# Mutating a nanobody against a Telluribacter response regulator

The target is a response regulator from Telluribacter, possibly just one domain of it: MLNNVLVIDDDETSIFVTKHRIIKSGFAKNVLSFTYSHQAISYLEQLPSLTDAAPDMIFLDLNMPFMNGWKFLDLFTQHFLPRFPTTTVCILSSLIPSEEVKSTIPPYVIAFINKPLSTPDLEALINHENLESYFRSTSSNLQG

The starting nanobody, numbered sequentially along its chain: EVQLVESGGGLVQAGGSLRLSCVASGIKGGLNFMAWYRQPPGNERDWVATIMGGKLYYADSVKGRFTVSRDNAKNTLYLQMNSLEPEDTATYYCWDYNRRIWGQGTLVTVSS

The two are predicted to dock like this:
Amino acid sequence: MLNNVLVIDDDETSIFVTKHRIIKSGFAKNVLSFTYSHQAISYLEQLPSLTDAAPDMIFLDLNMPFMNGWKFLDLFTQHFLPRFPTTTVCILSSLIPSEEVKSTIPPYVIAFINKPLSTPDLEALINHENLESYFRSTSSNLQG
Amino acid sequence: EVQLVESGGGLVQAGGSLRLSCVASGIKGGLNFMAWYRQPPGNERDWVATIMGGKLYYADSVKGRFTVSRDNAKNTLYLQMNSLEPEDTATYYCWDYNRRIWGQGTLVTVSS
């Protein structure tokens, strides 16, 4: 189970659905949400480096007013990734980039999911190799 | 079974130079998403430098003195450290963003 998750999305209905499914599935203990990227930036600025309070995952919408998800990712790579090297990002958006664009994105972005977040999407994340330490894979093939 | 092993640490006089190596085994796609961190004795681990898809980022305290490079044929990430200061004394670690693993660390001691 992840400890801390952020949801950054300007759509309050999307936030509600996303938070509900994350909590209901047992994917994470704590979920914070922000309707603007700059609010999430301000929150992250307050955290100590390498803190246990650092987000384990950020669910990030790409299409947001003022600061879109792409600009958020640029700032995250430059200013926050050094402080939170283990944080992962899941793009959760109606605007999924092309495979060519995906190939240029840093590896801490581990998934690209169309809204709304579904139960199968969460199951795929639970089985993701980069999240294995947060979950005991009960669906492992018993060889490893 | 990706492993990261740092080497090249040691004792050096202030103003001197060292080159650290981080040898990676089992890595596919080269060493495009890596970082160097350091942990001074009795202190928290601090960020030093990052290579991210051809972009290089450095902590302000090391800009102009430290350079990250790589040799994909040897699966090795390097940290060239010049104009070393006593404040650079630390155990240096490499981090792989893809595999999410740390190396074991190599100790650098800079004497005044």

Every structure and binding outcome here is a computed prediction, and none has been tested in the lab.

## 1. F33L+N98Y

The starting nanobody is our first template. Its F33, in CDR1, and N98, in CDR3, both rest against the target's loop residue P107. With the two replaced, predicted binding is greatly improved, and this variant becomes the template.

L33 keeps P107 and adds the target's Y108. Y98 lies along the target's I110, H128 and E129, with a hydrogen bond to E129 and another from its own backbone to N130. Nearby, the binder's W95 and R100 gain hydrogen bonds to the target's P85 backbone and N130, respectively. The smaller leucine may let the surfaces settle together while the tyrosine extends the interface, but the pair cannot tell us which matters more.

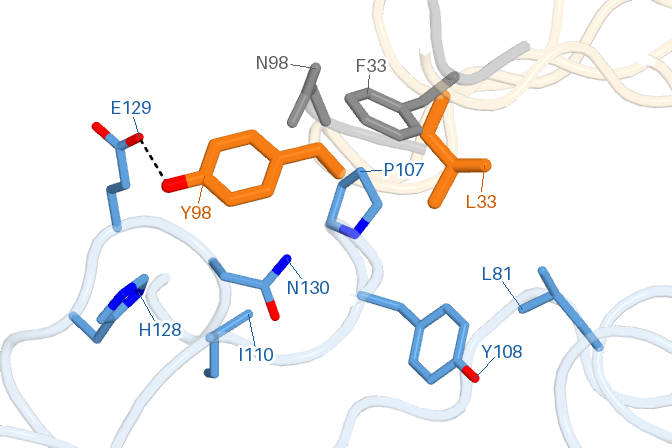
F33L+N98Y, with old side chains in gray, new ones in orange and target residues, including P107, Y108, E129 and N130, in blue. Each close-up shows one of several predicted models, with close polar atoms joined by dashes; some don't hold up in repeat predictions, and the text doesn't count them.

## 2. L33I

The binder's L33 touches the target's P107 and Y108. Swapping it for its isomer makes predicted affinity much lower, so leucine stays.

The variant has no reliably modelled binding position. Since size and hydrophobicity hardly change, shape is the likely cause: isoleucine branches right next to the backbone, whereas leucine and the original phenylalanine branch one carbon farther out.

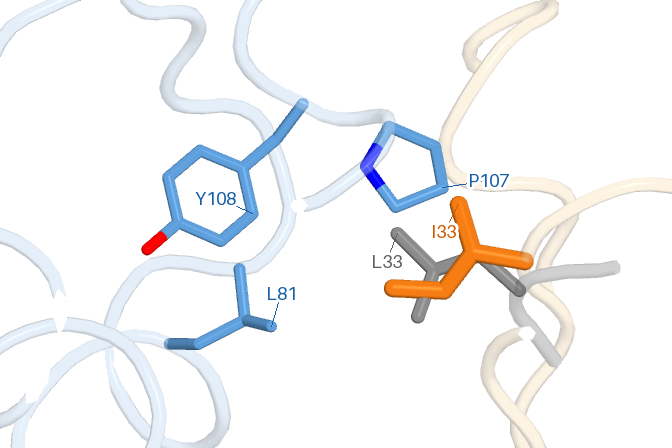
L33I beside the target's L81, P107 and Y108.

## 3. R100N

In CDR3, R100 hydrogen-bonds to the backbone of the target's T86 and N130, and to the side chains of N130 and Y134. The predicted effect of asparagine is strongly negative, and the template keeps R100.

No dependable complex emerges. Asparagine can donate hydrogen bonds too, but it is short and uncharged, and probably cannot span the partners that arginine reaches.

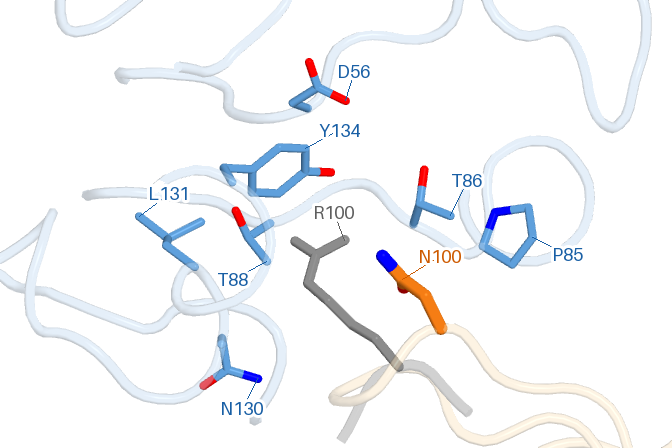
R100N with the target's T86, N130 and Y134.

## 4. L33V+Y97Q

This variant changes L33, which meets the target's P107 and Y108, and CDR3's Y97, which leans on the target's L81 and P85. Predicted affinity decreases sharply, and neither mutation is kept.

The binder's placement becomes uncertain. Valine has the same early branch as isoleucine, and glutamine removes an aromatic face from a nonpolar patch. Either could be responsible.

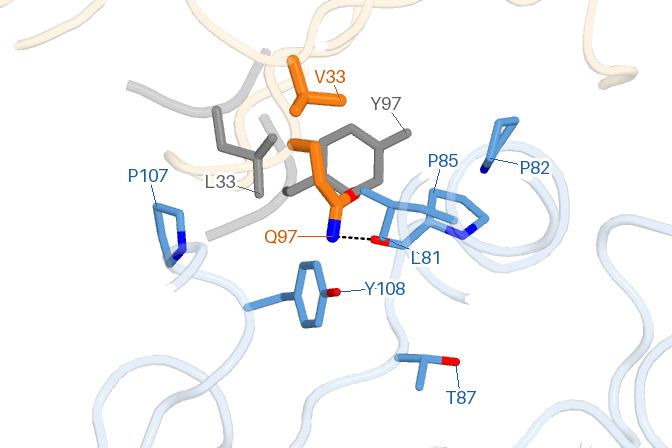
L33V+Y97Q near the target's L81, P85, P107 and Y108.

## 5. Y97W

Here the binder's Y97, lying against the target's L81 and P85, is changed on its own. Tryptophan is predicted to be beneficial, and it joins the template.

W97 hydrogen-bonds to the backbone of the target's P85 and T87, and touches T88, P107, Y108, I110 and N130. The larger ring system seems to bridge stretches of the target that are far apart in sequence, while offering a ring NH that suits an exposed backbone carbonyl. The gain comes even though the binder's Y98 loses the target's H128, and R100 gives up its hydrogen bonds to N130.

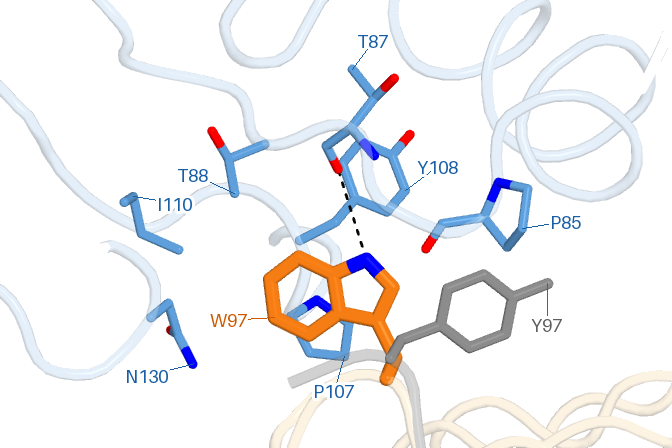
Y97W among the target's P85, T87, T88, P107, Y108, I110 and N130.

## 6. M52I+W97H

M52, in CDR2, stretches across the target's T77, P106, P107 and Y108. W97 bonds to the backbone of the target's P85 and T87 and reaches as far as I110 and N130. Changing both leaves predicted binding greatly reduced, so the template is unchanged.

I52 retains only P107. H97 preserves the backbone hydrogen bonds, but its smaller ring touches just P85 and Y108. New bonds from the binder's R100 to the target's N130 and Y134 do not make up the difference. Lost packing at both positions is the likely cost, which suggests that hydrogen bonds alone are not enough here.

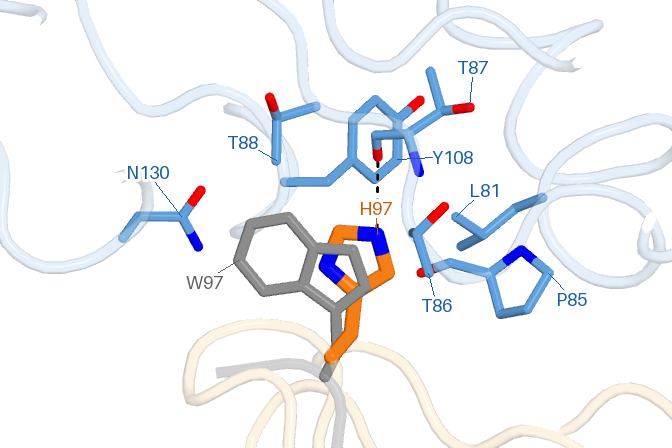
W97H, one mutation of the pair, with the target's P85, T87, T88, Y108 and N130.

## 7. Y98A+R100H

In the template, Y98 contacts and hydrogen-bonds to the target's E129, and its backbone bonds to N130. R100 sits against the target's T86 and bonds to its backbone. Predicted affinity is lower for this pair, which is set aside.

A98 keeps the backbone bond to N130 but loses E129, while H100 reproduces arginine's contacts with T86. The missing E129 contact is the visible change, though trimming position 98 to a methyl group or losing arginine's charge could matter in other ways.

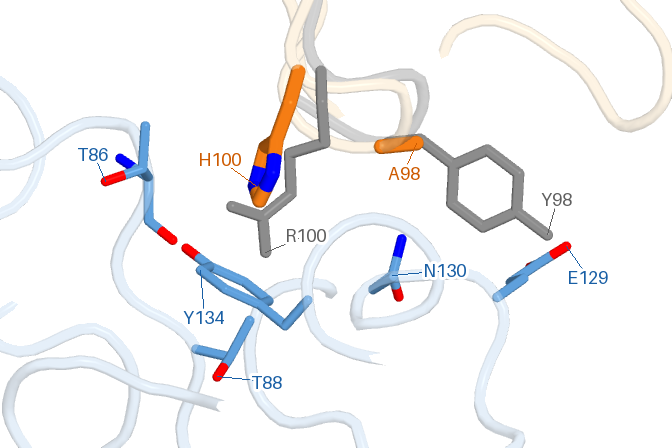
Y98A+R100H next to the target's T86, E129 and N130.

## 8. M52V+W97I

The binder's M52 covers the target's T77 and P106 through Y108, and W97 links the P85 loop to I110 and N130. Putting branched aliphatic residues at both is predicted to be highly deleterious, and the template keeps M52 and W97.

The complex cannot be modelled with confidence. Valine lacks methionine's reach, and isoleucine has neither a flat ring nor a side-chain donor, so being hydrophobic is probably insufficient at one or both sites.

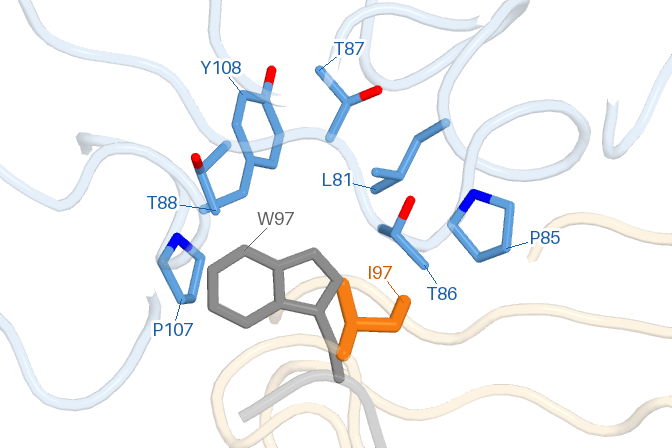
W97I, one mutation of the pair, near the target's P85, T87, P107 and Y108.

## 9. L33W

In the current template, L33 nestles against the target's L81, P107 and Y108. With tryptophan there, predicted affinity decreases steeply, and L33 remains.

No convincing binding arrangement is found. The starting design accommodated phenylalanine, so an aromatic ring is not excluded, but tryptophan is probably too bulky for this space, especially with the binder's W97 also against P107 and Y108.

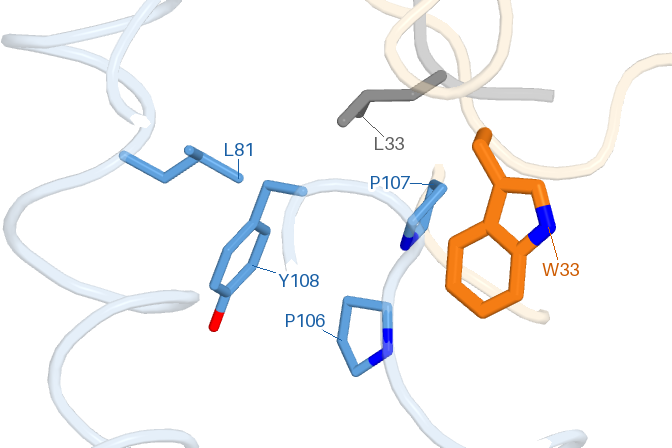
L33W facing the target's L81, P106, P107 and Y108.

## 10. W95N

W95, in CDR3, lies over the target's P85 and T86 and hydrogen-bonds to the P85 backbone. Asparagine has a large negative effect on predicted binding and is not carried forward.

The nanobody no longer docks in a trustworthy way. Proline rings stack well against aromatic faces, and a small amide probably cannot replace that surface, even though it can donate a hydrogen bond.

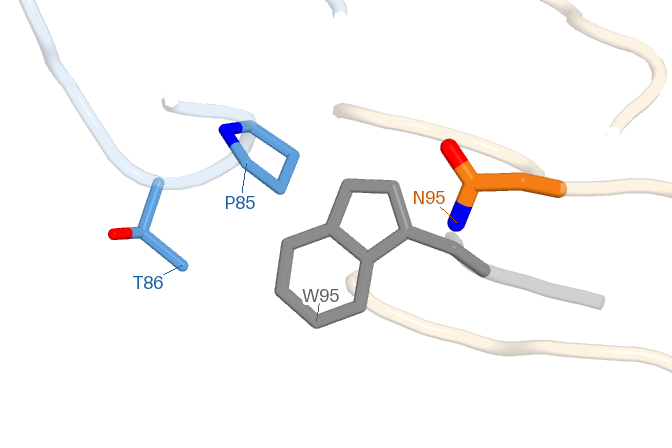
W95N beside the target's P85 and T86.

## 11. W97F+R100Q

Both binder residues engage the same stretch of target backbone, W97 at P85 and T87, and R100 at T86. Predicted binding is severely reduced when they are replaced, so the template stands.

There are no reliable new contacts to inspect. Phenylalanine is smaller than tryptophan and lacks its ring NH, while glutamine is shorter than arginine and neutral. Both might loosen the hold on this loop, but their effects cannot be separated.

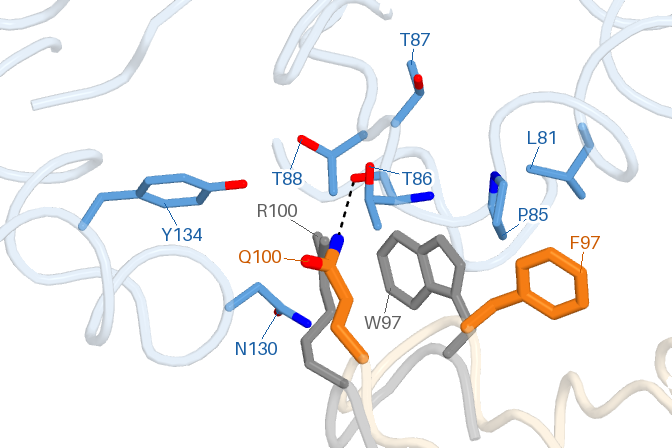
W97F+R100Q around the target's P85, T86, T87 and N130.

## 12. L33M+Y57I

L33 touches the target's L81, P107 and Y108, while CDR2's Y57 meets the target's helix at T77. This combination gives far lower predicted affinity and is dropped.

The binding mode is left unresolved. Flexible methionine may fill leucine's space less snugly, or isoleucine may fall short of T77. Because Y57 is not changed alone, its importance remains uncertain.

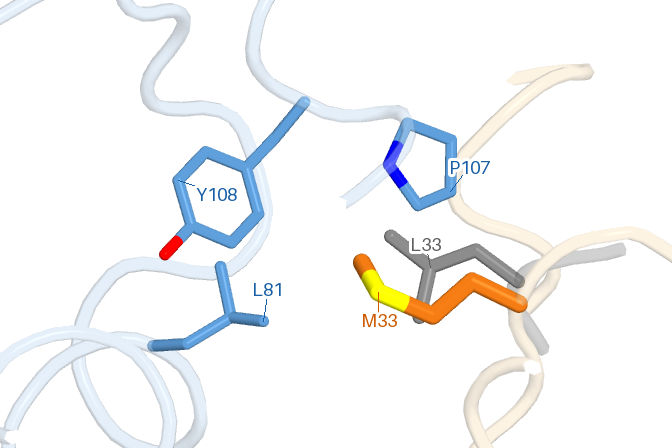
L33M, one mutation of the pair, with the target's L81, P107 and Y108.

## 13. N32Y+W95Y

N32, in CDR1, contacts the target's P107, and W95 covers the target's P85 and T86. Tyrosine at both positions is predicted to be strongly deleterious, and neither enters the template.

Again the binder cannot be placed with any certainty. Y95 remains aromatic but may not reproduce tryptophan's bond to the P85 backbone, and Y32 could crowd P107.

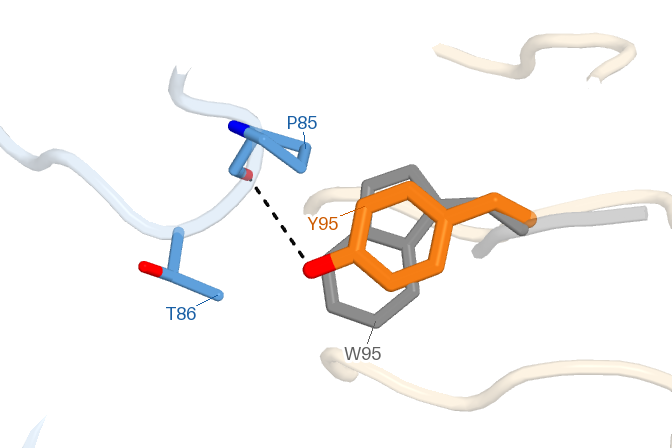
W95Y, one mutation of the pair, beside the target's P85 and T86.

## 14. W97G

This mutation removes the side chain of the binder's W97, which bonds to the target's P85 and T87 and touches T88, P107, Y108, I110 and N130. Predicted affinity decreases dramatically, so tryptophan stays.

No credible complex is predicted. With no second mutation involved, this supports W97 as an anchor, although glycine may also make CDR3 floppier.

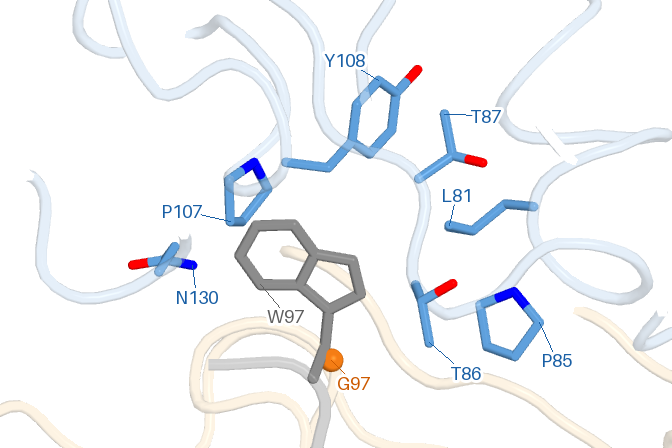
W97G amid the target's P85, T87, P107, Y108 and N130.

## 15. L33R+Y98W

The binder's L33 sits by the target's L81, P107 and Y108, and Y98 bonds to the target's E129 and N130. The predicted effect of these larger residues is heavily negative, leaving the template as it was.

The model offers no well-defined interface. Arginine brings a charge into a largely nonpolar spot, which is a plausible cause, though the extra bulk of W98 may contribute.

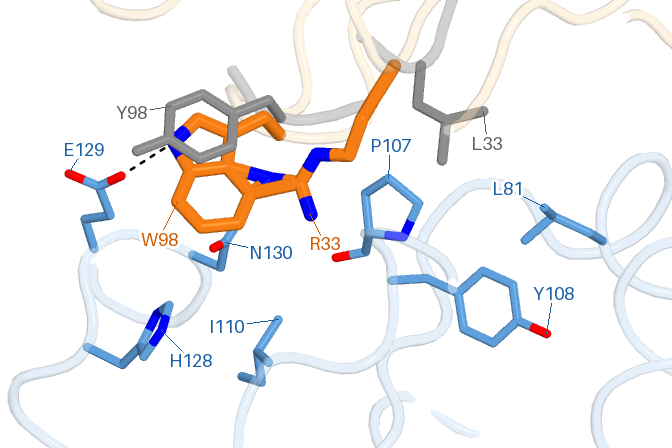
L33R+Y98W with the target's L81, P107, Y108, E129 and N130.

## 16. G54D+Y98N

G54, in CDR2, has no consistent contact with the target. Y98 engages the target's E129 with its side chain and N130 with its backbone, and this variant returns it to the starting asparagine. Predicted binding is improved, and both mutations are adopted.

D54 likewise has no lasting target contact, and N98 keeps only the backbone bond to N130. The contacts do not explain the gain, and neither mutation can be credited alone. The result does suggest that the E129 contact is dispensable in this setting.

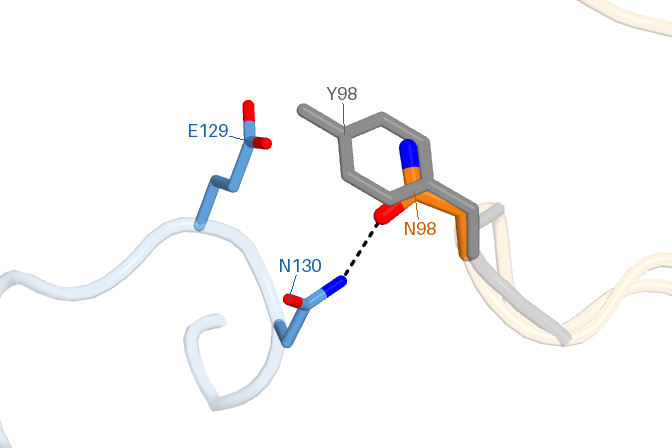
Y98N, one mutation of the pair, near the target's E129 and N130.

## The final design

Variant 16 is the best overall. It differs from the start by F33L+G54D+Y97W, and its predicted affinity is much higher, with a confidently modelled interface.

Its sequence: EVQLVESGGGLVQAGGSLRLSCVASGIKGGLNLMAWYRQPPGNERDWVATIMGDKLYYADSVKGRFTVSRDNAKNTLYLQMNSLEPEDTATYYCWDWNRRIWGQGTLVTVSS

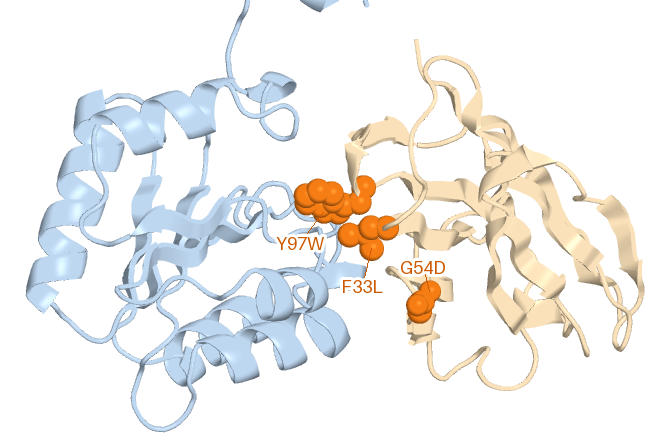
The whole final complex, with the target in pale blue, the binder in pale orange and side chains that differ from the start as orange spheres.

## What this target wants

The predictions favor a binder that covers the target's proline-rich surface, around P82, P85 and P107, and hydrogen-bonds to the exposed backbone from P85 to T87. In CDR3, tryptophans at 95 and 97 supply both broad rings and hydrogen-bond donors. Arginine is preferred at 100, where it holds the target's T86. Position 98 bonds to the target's N130 through its backbone and does not appear to need a large side chain.

In CDR1, the predictions favor leucine at 33, fitted against the target's L81, P107 and Y108. In CDR2, the long methionine at 52 is worth keeping, though it is only changed alongside W97. The framework's Y37 and W47 cover the target's P82 in the model but are never varied, and D54 has no clear interface role.

The changes to avoid, by these predictions, are shrinking either CDR3 tryptophan, shortening R100, and putting a beta-branched, oversized or probably a charged residue at position 33.